Student: How can a small protein grip a site where greasy helical surfaces lie among charged side chains and exposed backbone? The target is DNA-directed RNA polymerase subunit omega: MARVTVDDCLKRIPNRFQMTLAAAHRARQLANGATPLVDPEKHKPTVVALKEMGAGKVGLEVLNRGQA

The starting design is a 91-residue minibinder: PSKEEIIEPAINDAKDAVEDIKEEEEGDASPDTVALAAIIVFLARMEGVFKKTKSRKEKLELTEIGVKRFSEFMGPKQGQILRAALLYAIQ

Predicted complex (target, then binder):
């Protein structure tokens, strides 16, 4: 995805509040070394998380606590 | 570290996110996209801070300082959205 938009993310997760929390949690996972699900291209974890969500690669499941 | 010292990196991360999104959109970023990026980055930083903070009172104090600083940067409407997200994260 060459451009990051709110509309693309909202198509995947219609609740802006839940979408924002999911993206934040994913960005933290990526910052901690999680494998990107899209080509990161040198982008920071925040941009990569938004690209992942807009592409449909990650969603609300990220808010379900994973196992440590 | 003081609460201001804890919040300052989150504010700086949010400012960086705004610049990154504007670069990605070639200066055409919508206000909603810019605000979303800033809020997401701030929340990501604060999630880590809240994991290390055992006191609900301290989390609430950090929230108020962060919302004040974020509102100065992004405006009061975006600050209230951030407040709601941070309060949810404290649960």
């Amino acid at each position: 995805m060459a451009r990051v938009t709110v509309d693309d993310c909202l198509k995947r997760i219609p609740n802006r509040f839940q979408m924002t929390l999911a993206a934040a949690h994913r960005a933290r996972q990526l910052a901690n070394g999680a494998t990107p699900l899209v080509d990161p291209e040198k982008h920071k974890p925040t941009v990569v998380a938004l690209k992942e969500m807009g592409a449909g690669k990650v969603g609300l499941e990220v808010l379900n606590r994973g196992q440590a | 570290p003081s609460k201001e010292e804890i919040i300052e990196p989150a504010i700086n991360d949010a400012k960086d996110a705004v610049e990154d999104i504007k670069e990605e959109e070639e200066g055409d970023a919508s206000p909603d996209t810019v605000a979303l990026a800033a809020i997401i980055v701030f929340l990501a930083r604060m999630e880590g801070v809240f994991k290390k903070t055992k006191s609900r009172k301290e989390k609430l104090e950090l929230t108020e300082i962060g919302v004040k600083r974020f509102s100065e940067f992004m405006g009061p409407k975006q600050g209230q959205i951030l407040r709601a997200a941070l309060l949810y994260a404290i649960q």

Tutor: It has to cover nonpolar surface without stranding polar groups away from water. All structures and binding effects here are predictions rather than measurements, and may be mistaken. Each step makes one substitution in the current lead, the best binder so far.

Student: What does p.Lys68Glu do?

Tutor: It scores level with the start, which stays the lead. Neither side chain at this helix 3 position holds a steady contact with the target, although two other binder residues lose contacts with target Val4.

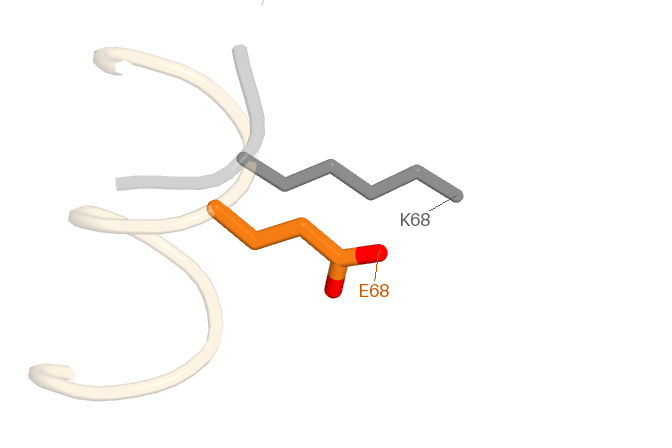
The p.Lys68Glu site, with the old side chain gray and the new one orange; target residues, blue in close-ups, are too distant to appear. In every panel, a dashed line is a polar contact in that particular model; the text goes by what most predictions agree on, which may be fewer bonds.

Student: And p.Glu24Ala, in helix 1?

Tutor: It is predicted to be harmless, but is not kept. Glutamate hydrogen-bonds to target His43 and rests against Val47, whereas alanine only grazes both. Those contacts seem dispensable here.

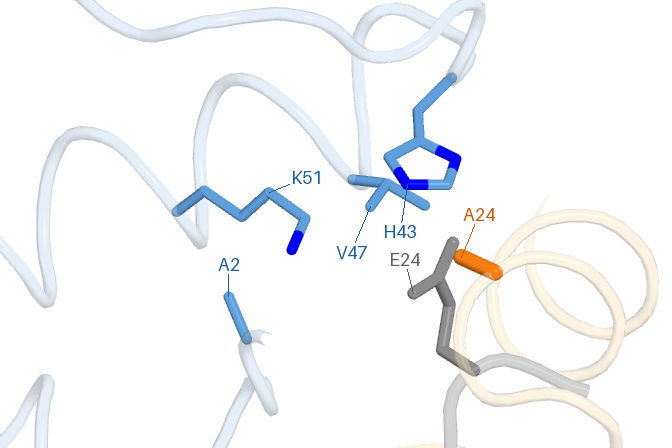
The p.Glu24Ala site with target His43, Val47 and Lys51.

Student: What about p.Asp20Tyr?

Tutor: It ranks worse and is dropped. This helix 1 aspartate forms a salt bridge with target Lys44, which tyrosine cannot replace. The variant has no reliably modelled pose, so blaming lost charge or added bulk is an inference.

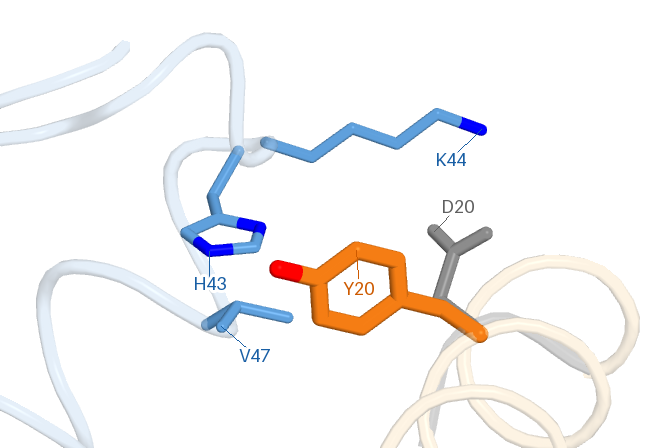
The p.Asp20Tyr variant laid onto the earlier pose, beside target His43, Lys44 and Val47.

Student: How does p.Asp32Glu fare?

Tutor: It ties with the lead, so aspartate stays. Either acid at this helix 2 position leans on target Val6, and the extra methylene adds no partner.

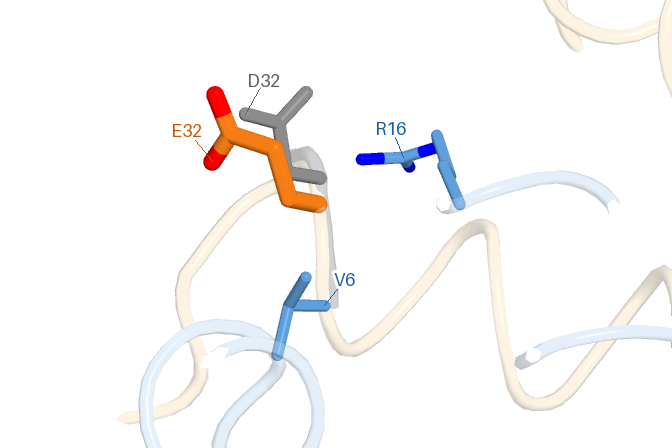
The p.Asp32Glu site with target Val6 and Arg16.

Student: And p.Leu43Val, further along that helix?

Tutor: The ranking hardly moves, and leucine stays. The shorter valine loosens contact with target Ala24, and helix 1 loses contacts with target Arg3 and Val4. A new hydrogen bond from the binder's Ala44 backbone to target Arg28 may compensate.

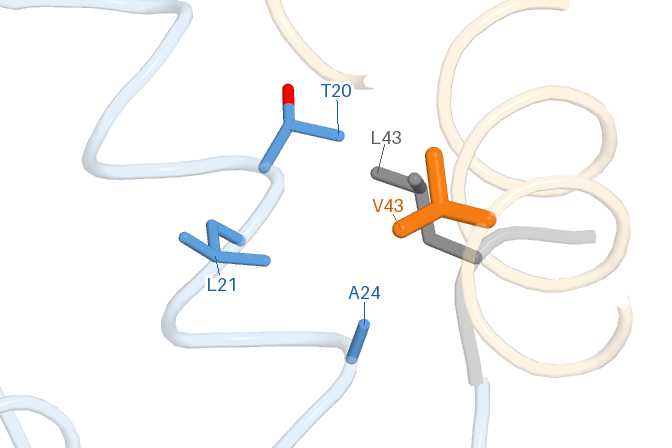
The p.Leu43Val site with target Thr20, Leu21 and Ala24.

Student: What happens with p.Glu25Asn?

Tutor: It scores above the start and becomes the current lead. This helix 1 position gives up its salt bridge to target Arg3, yet still touches that residue and hydrogen-bonds to the target's Val4 backbone. Perhaps a shorter, neutral amide makes that bond at a lower cost in shed water.

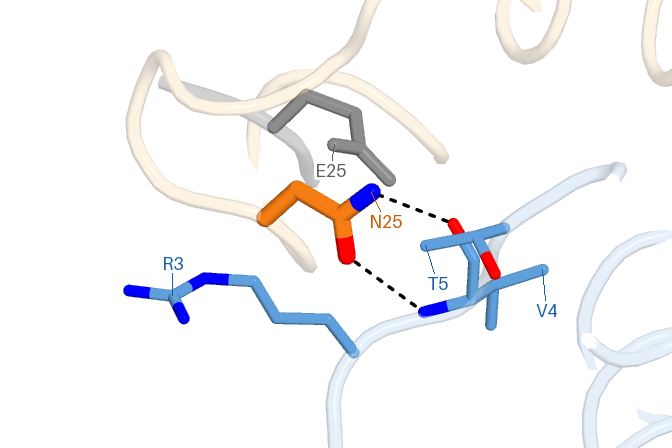
The p.Glu25Asn site with target Arg3, Val4 and Thr5.

Student: And p.Ala85His, in helix 4?

Tutor: It is predicted to be helpful and is carried forward. Alanine scarcely reaches the target, while histidine lies against target Phe17 and Thr20 and hydrogen-bonds to the Phe17 backbone. The ring probably fills unused space, though binder Ala84 loses its contact with Phe17.

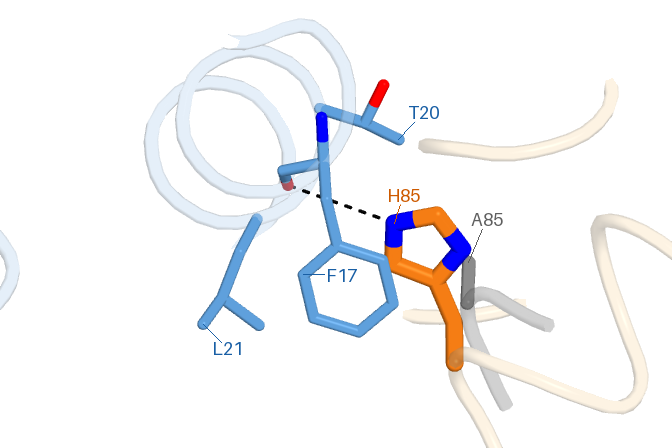
The p.Ala85His site with target Phe17, Thr20 and Leu21.

Student: What does p.Glu24Ile do?

Tutor: It scores about the same and is set aside. Isoleucine still touches target His43 and Val47, but forfeits the His43 hydrogen bond and the salt bridge glutamate now makes with target Lys51. Removing a negative charge near target Glu41 may offset those losses.

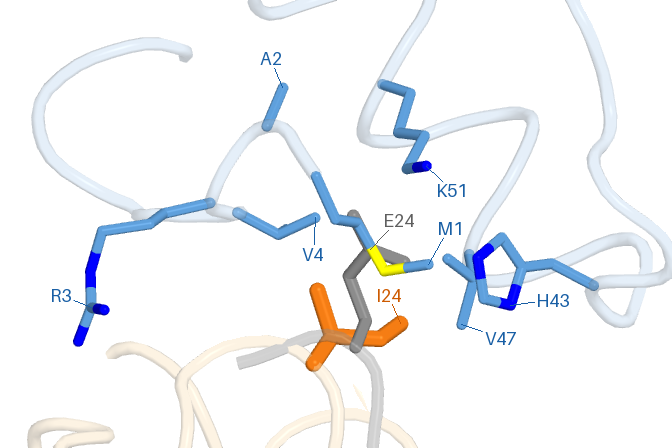
The p.Glu24Ile site with target His43, Val47 and Lys51.

Student: And p.Glu47Ile, in helix 2?

Tutor: This ranks better and joins the lead. Glutamate only skims target Leu21, His25 and Arg28, whereas isoleucine settles against the latter two, and binder Leu43 and Ala44 gain contacts too. A histidine ring and an arginine's carbon chain offer surfaces that plausibly suit a nonpolar partner.

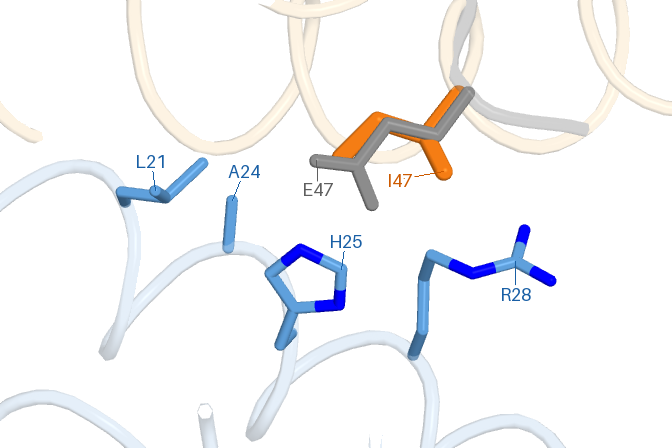
The p.Glu47Ile site with target Leu21, Ala24, His25 and Arg28.

Student: How about p.Ala44Leu, a turn away?

Tutor: It scores far below the current lead and is discarded. Leucine keeps alanine's contact with target Ala24 and adds Arg28, while binder Glu24 loses its packing against target Lys51. That hardly explains so large a drop, though crowding between the helices might.

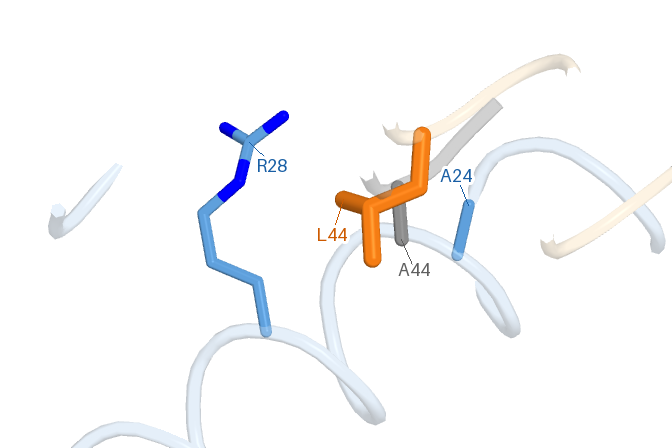
The p.Ala44Leu site with target Ala24 and Arg28.

Student: And p.Ala84Trp?

Tutor: It is predicted to be harmless, and alanine stays. Despite its size, tryptophan at this helix 4 position only brushes target Phe17, just as alanine does.

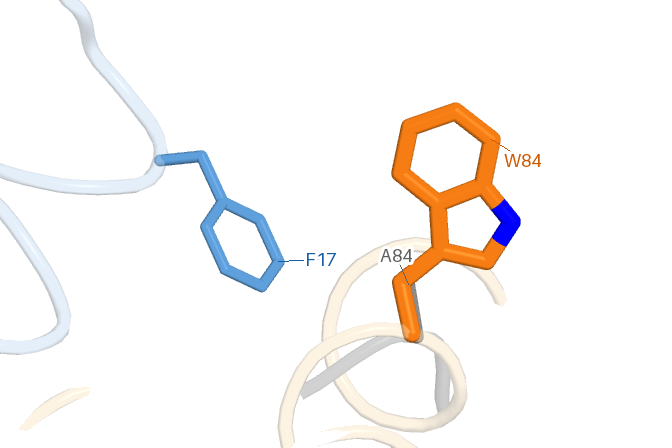
The p.Ala84Trp site with target Phe17.

Student: What does p.Glu24Ala do in the current lead?

Tutor: Here it ranks better and is kept. Alanine touches only target His43, giving up the hydrogen bond there and the Lys51 salt bridge. However, binder Asp20 now meets His43, and binder Ile21 meets target Val47. The same substitution is neutral in the starting design, so the intervening changes may let these neighbours use the freed space.

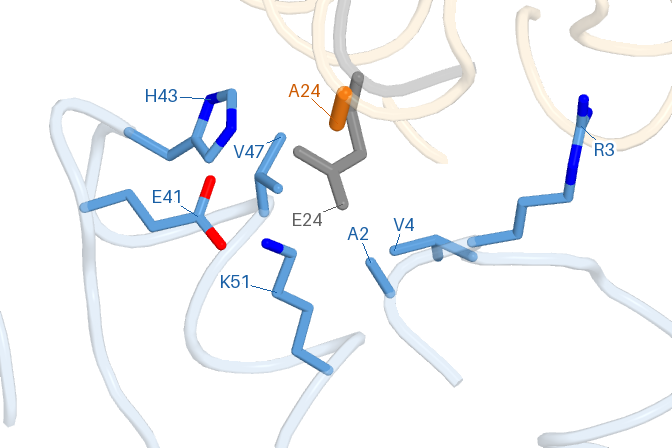
The p.Glu24Ala site with target Glu41, His43, Val47 and Lys51.

Student: And p.Glu26Asp, in the loop?

Tutor: It ranks alongside the lead and is not adopted. The shorter acid loses the salt bridge to target Arg3, suggesting that this pairing contributes little.

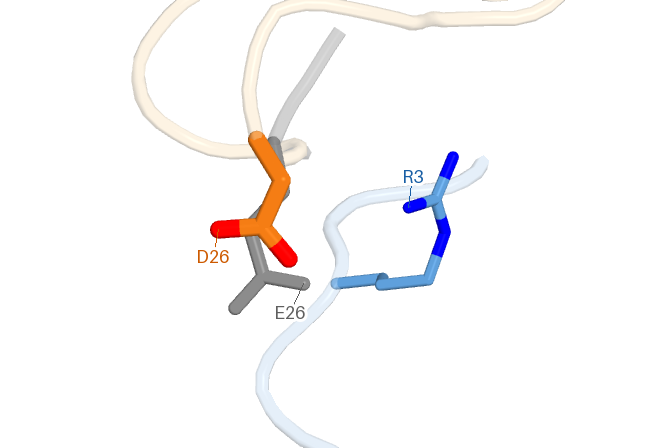
The p.Glu26Asp site with target Arg3.

Student: What comes of p.Val41Ala?

Tutor: It scores above the lead and replaces it. Both side chains touch target Thr46 from helix 2, but now binder Ala17 reaches Thr46 too. Less bulk may allow a closer fit, even though the binder's Ala44 backbone loses a hydrogen bond to target Arg28.

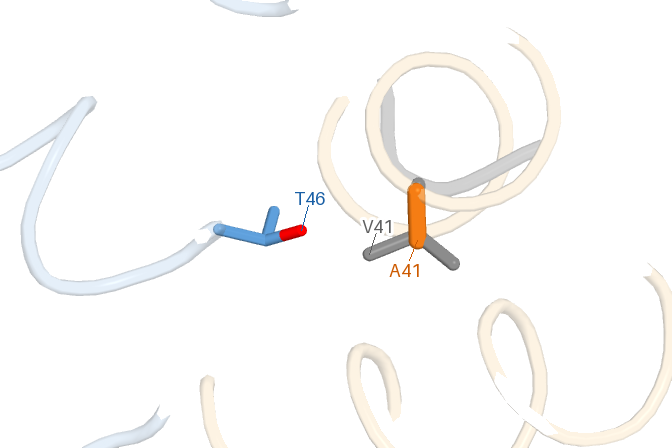
The p.Val41Ala site with target Thr46.

Student: And p.Asp28Tyr?

Tutor: The predicted effect is neutral, so aspartate remains. Its salt bridge to target Arg3 disappears, and tyrosine finds no lasting partner. Competition from water may make such loop pairings cheap to lose.

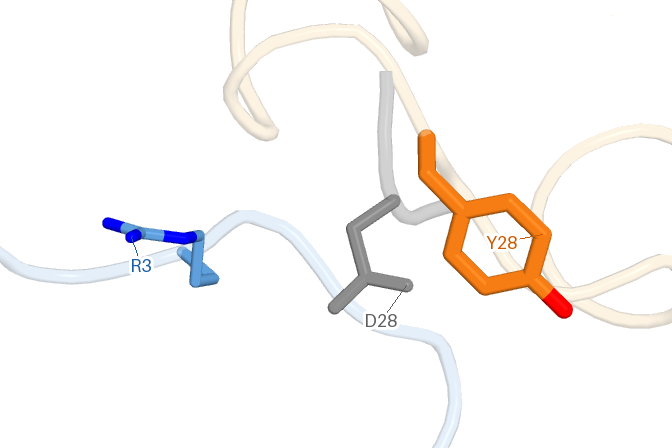
The p.Asp28Tyr site with target Arg3.

Student: How does p.Ile40Tyr do?

Tutor: It ranks far worse and is rejected. From helix 2, isoleucine nestles among target Ala23, Ala24, Thr46 and Leu50. Tyrosine keeps those neighbours and hydrogen-bonds to the Thr46 backbone, but binder Asp32 loses target Val6 and its salt bridge with Arg16. The large ring probably shifts the helix.

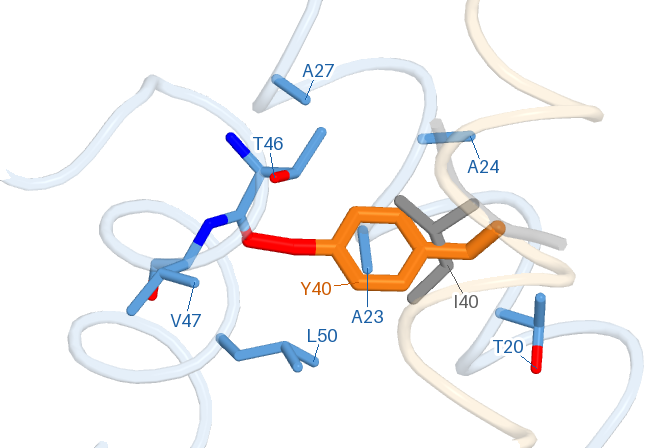
The p.Ile40Tyr site with target Ala23, Ala24, Thr46 and Leu50.

Student: And p.Ala37Gln, on the same helix?

Tutor: It is predicted to be harmful, so alanine stays. Where alanine hardly meets target Thr46, glutamine hydrogen-bonds to its side chain and backbone and touches Val47. Yet binder Ala17 loses Thr46, and binder Asp32 loses target Val6 and Arg16. The local gains seem to cost the wider fit.

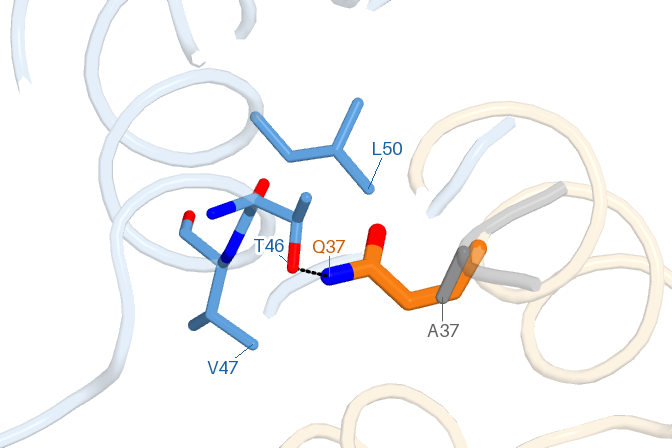
The p.Ala37Gln site with target Thr46, Val47 and Leu50.

Student: Which design ranks best overall?

Tutor: The one combining p.Glu25Asn, p.Ala85His, p.Glu47Ile, p.Glu24Ala and p.Val41Ala. It scores far above the start, with a confidently predicted interface: PSKEEIIEPAINDAKDAVEDIKEANEGDASPDTVALAAIIAFLARMIGVFKKTKSRKEKLELTEIGVKRFSEFMGPKQGQILRAHLLYAIQ

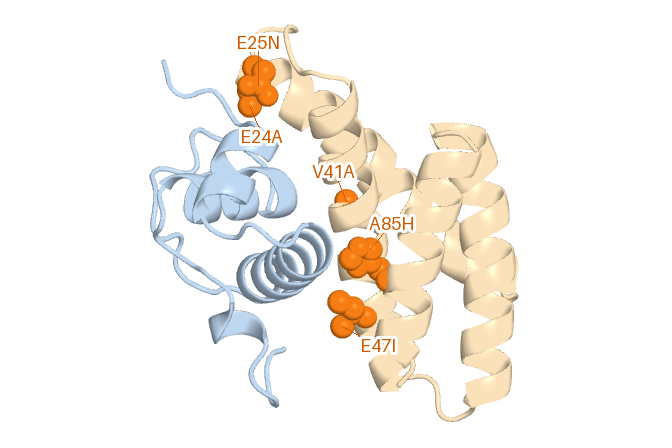
The final complex, with the target pale blue, the binder pale orange and side chains that differ from the start as orange spheres.

Student: So what does this target want from a binder?

Tutor: The predictions favor a snug, nonpolar face on helix 2. Binder Leu36 covers target Val6, Met19 and Thr20, while binder Ile40 fills the patch around target Ala23 and Leu50. Binder Ile47 extends that face to target His25 and Arg28. From helix 4, the rings of His85 and Tyr88 cover target Phe17 and its neighbours.

On helix 1, they favor aspartate at position 20 beside target His43 and Lys44, and a neutral amide at 25 for the target's Val4 backbone. Alanine is preferred at binder positions 37, 41 and 44, and at 24 in the later background. Individual loop salt bridges to target Arg3 appear optional. The main thing to avoid is extra bulk at binder positions 37, 40 and 44, where the larger side chains tried rank worse even as they add contacts.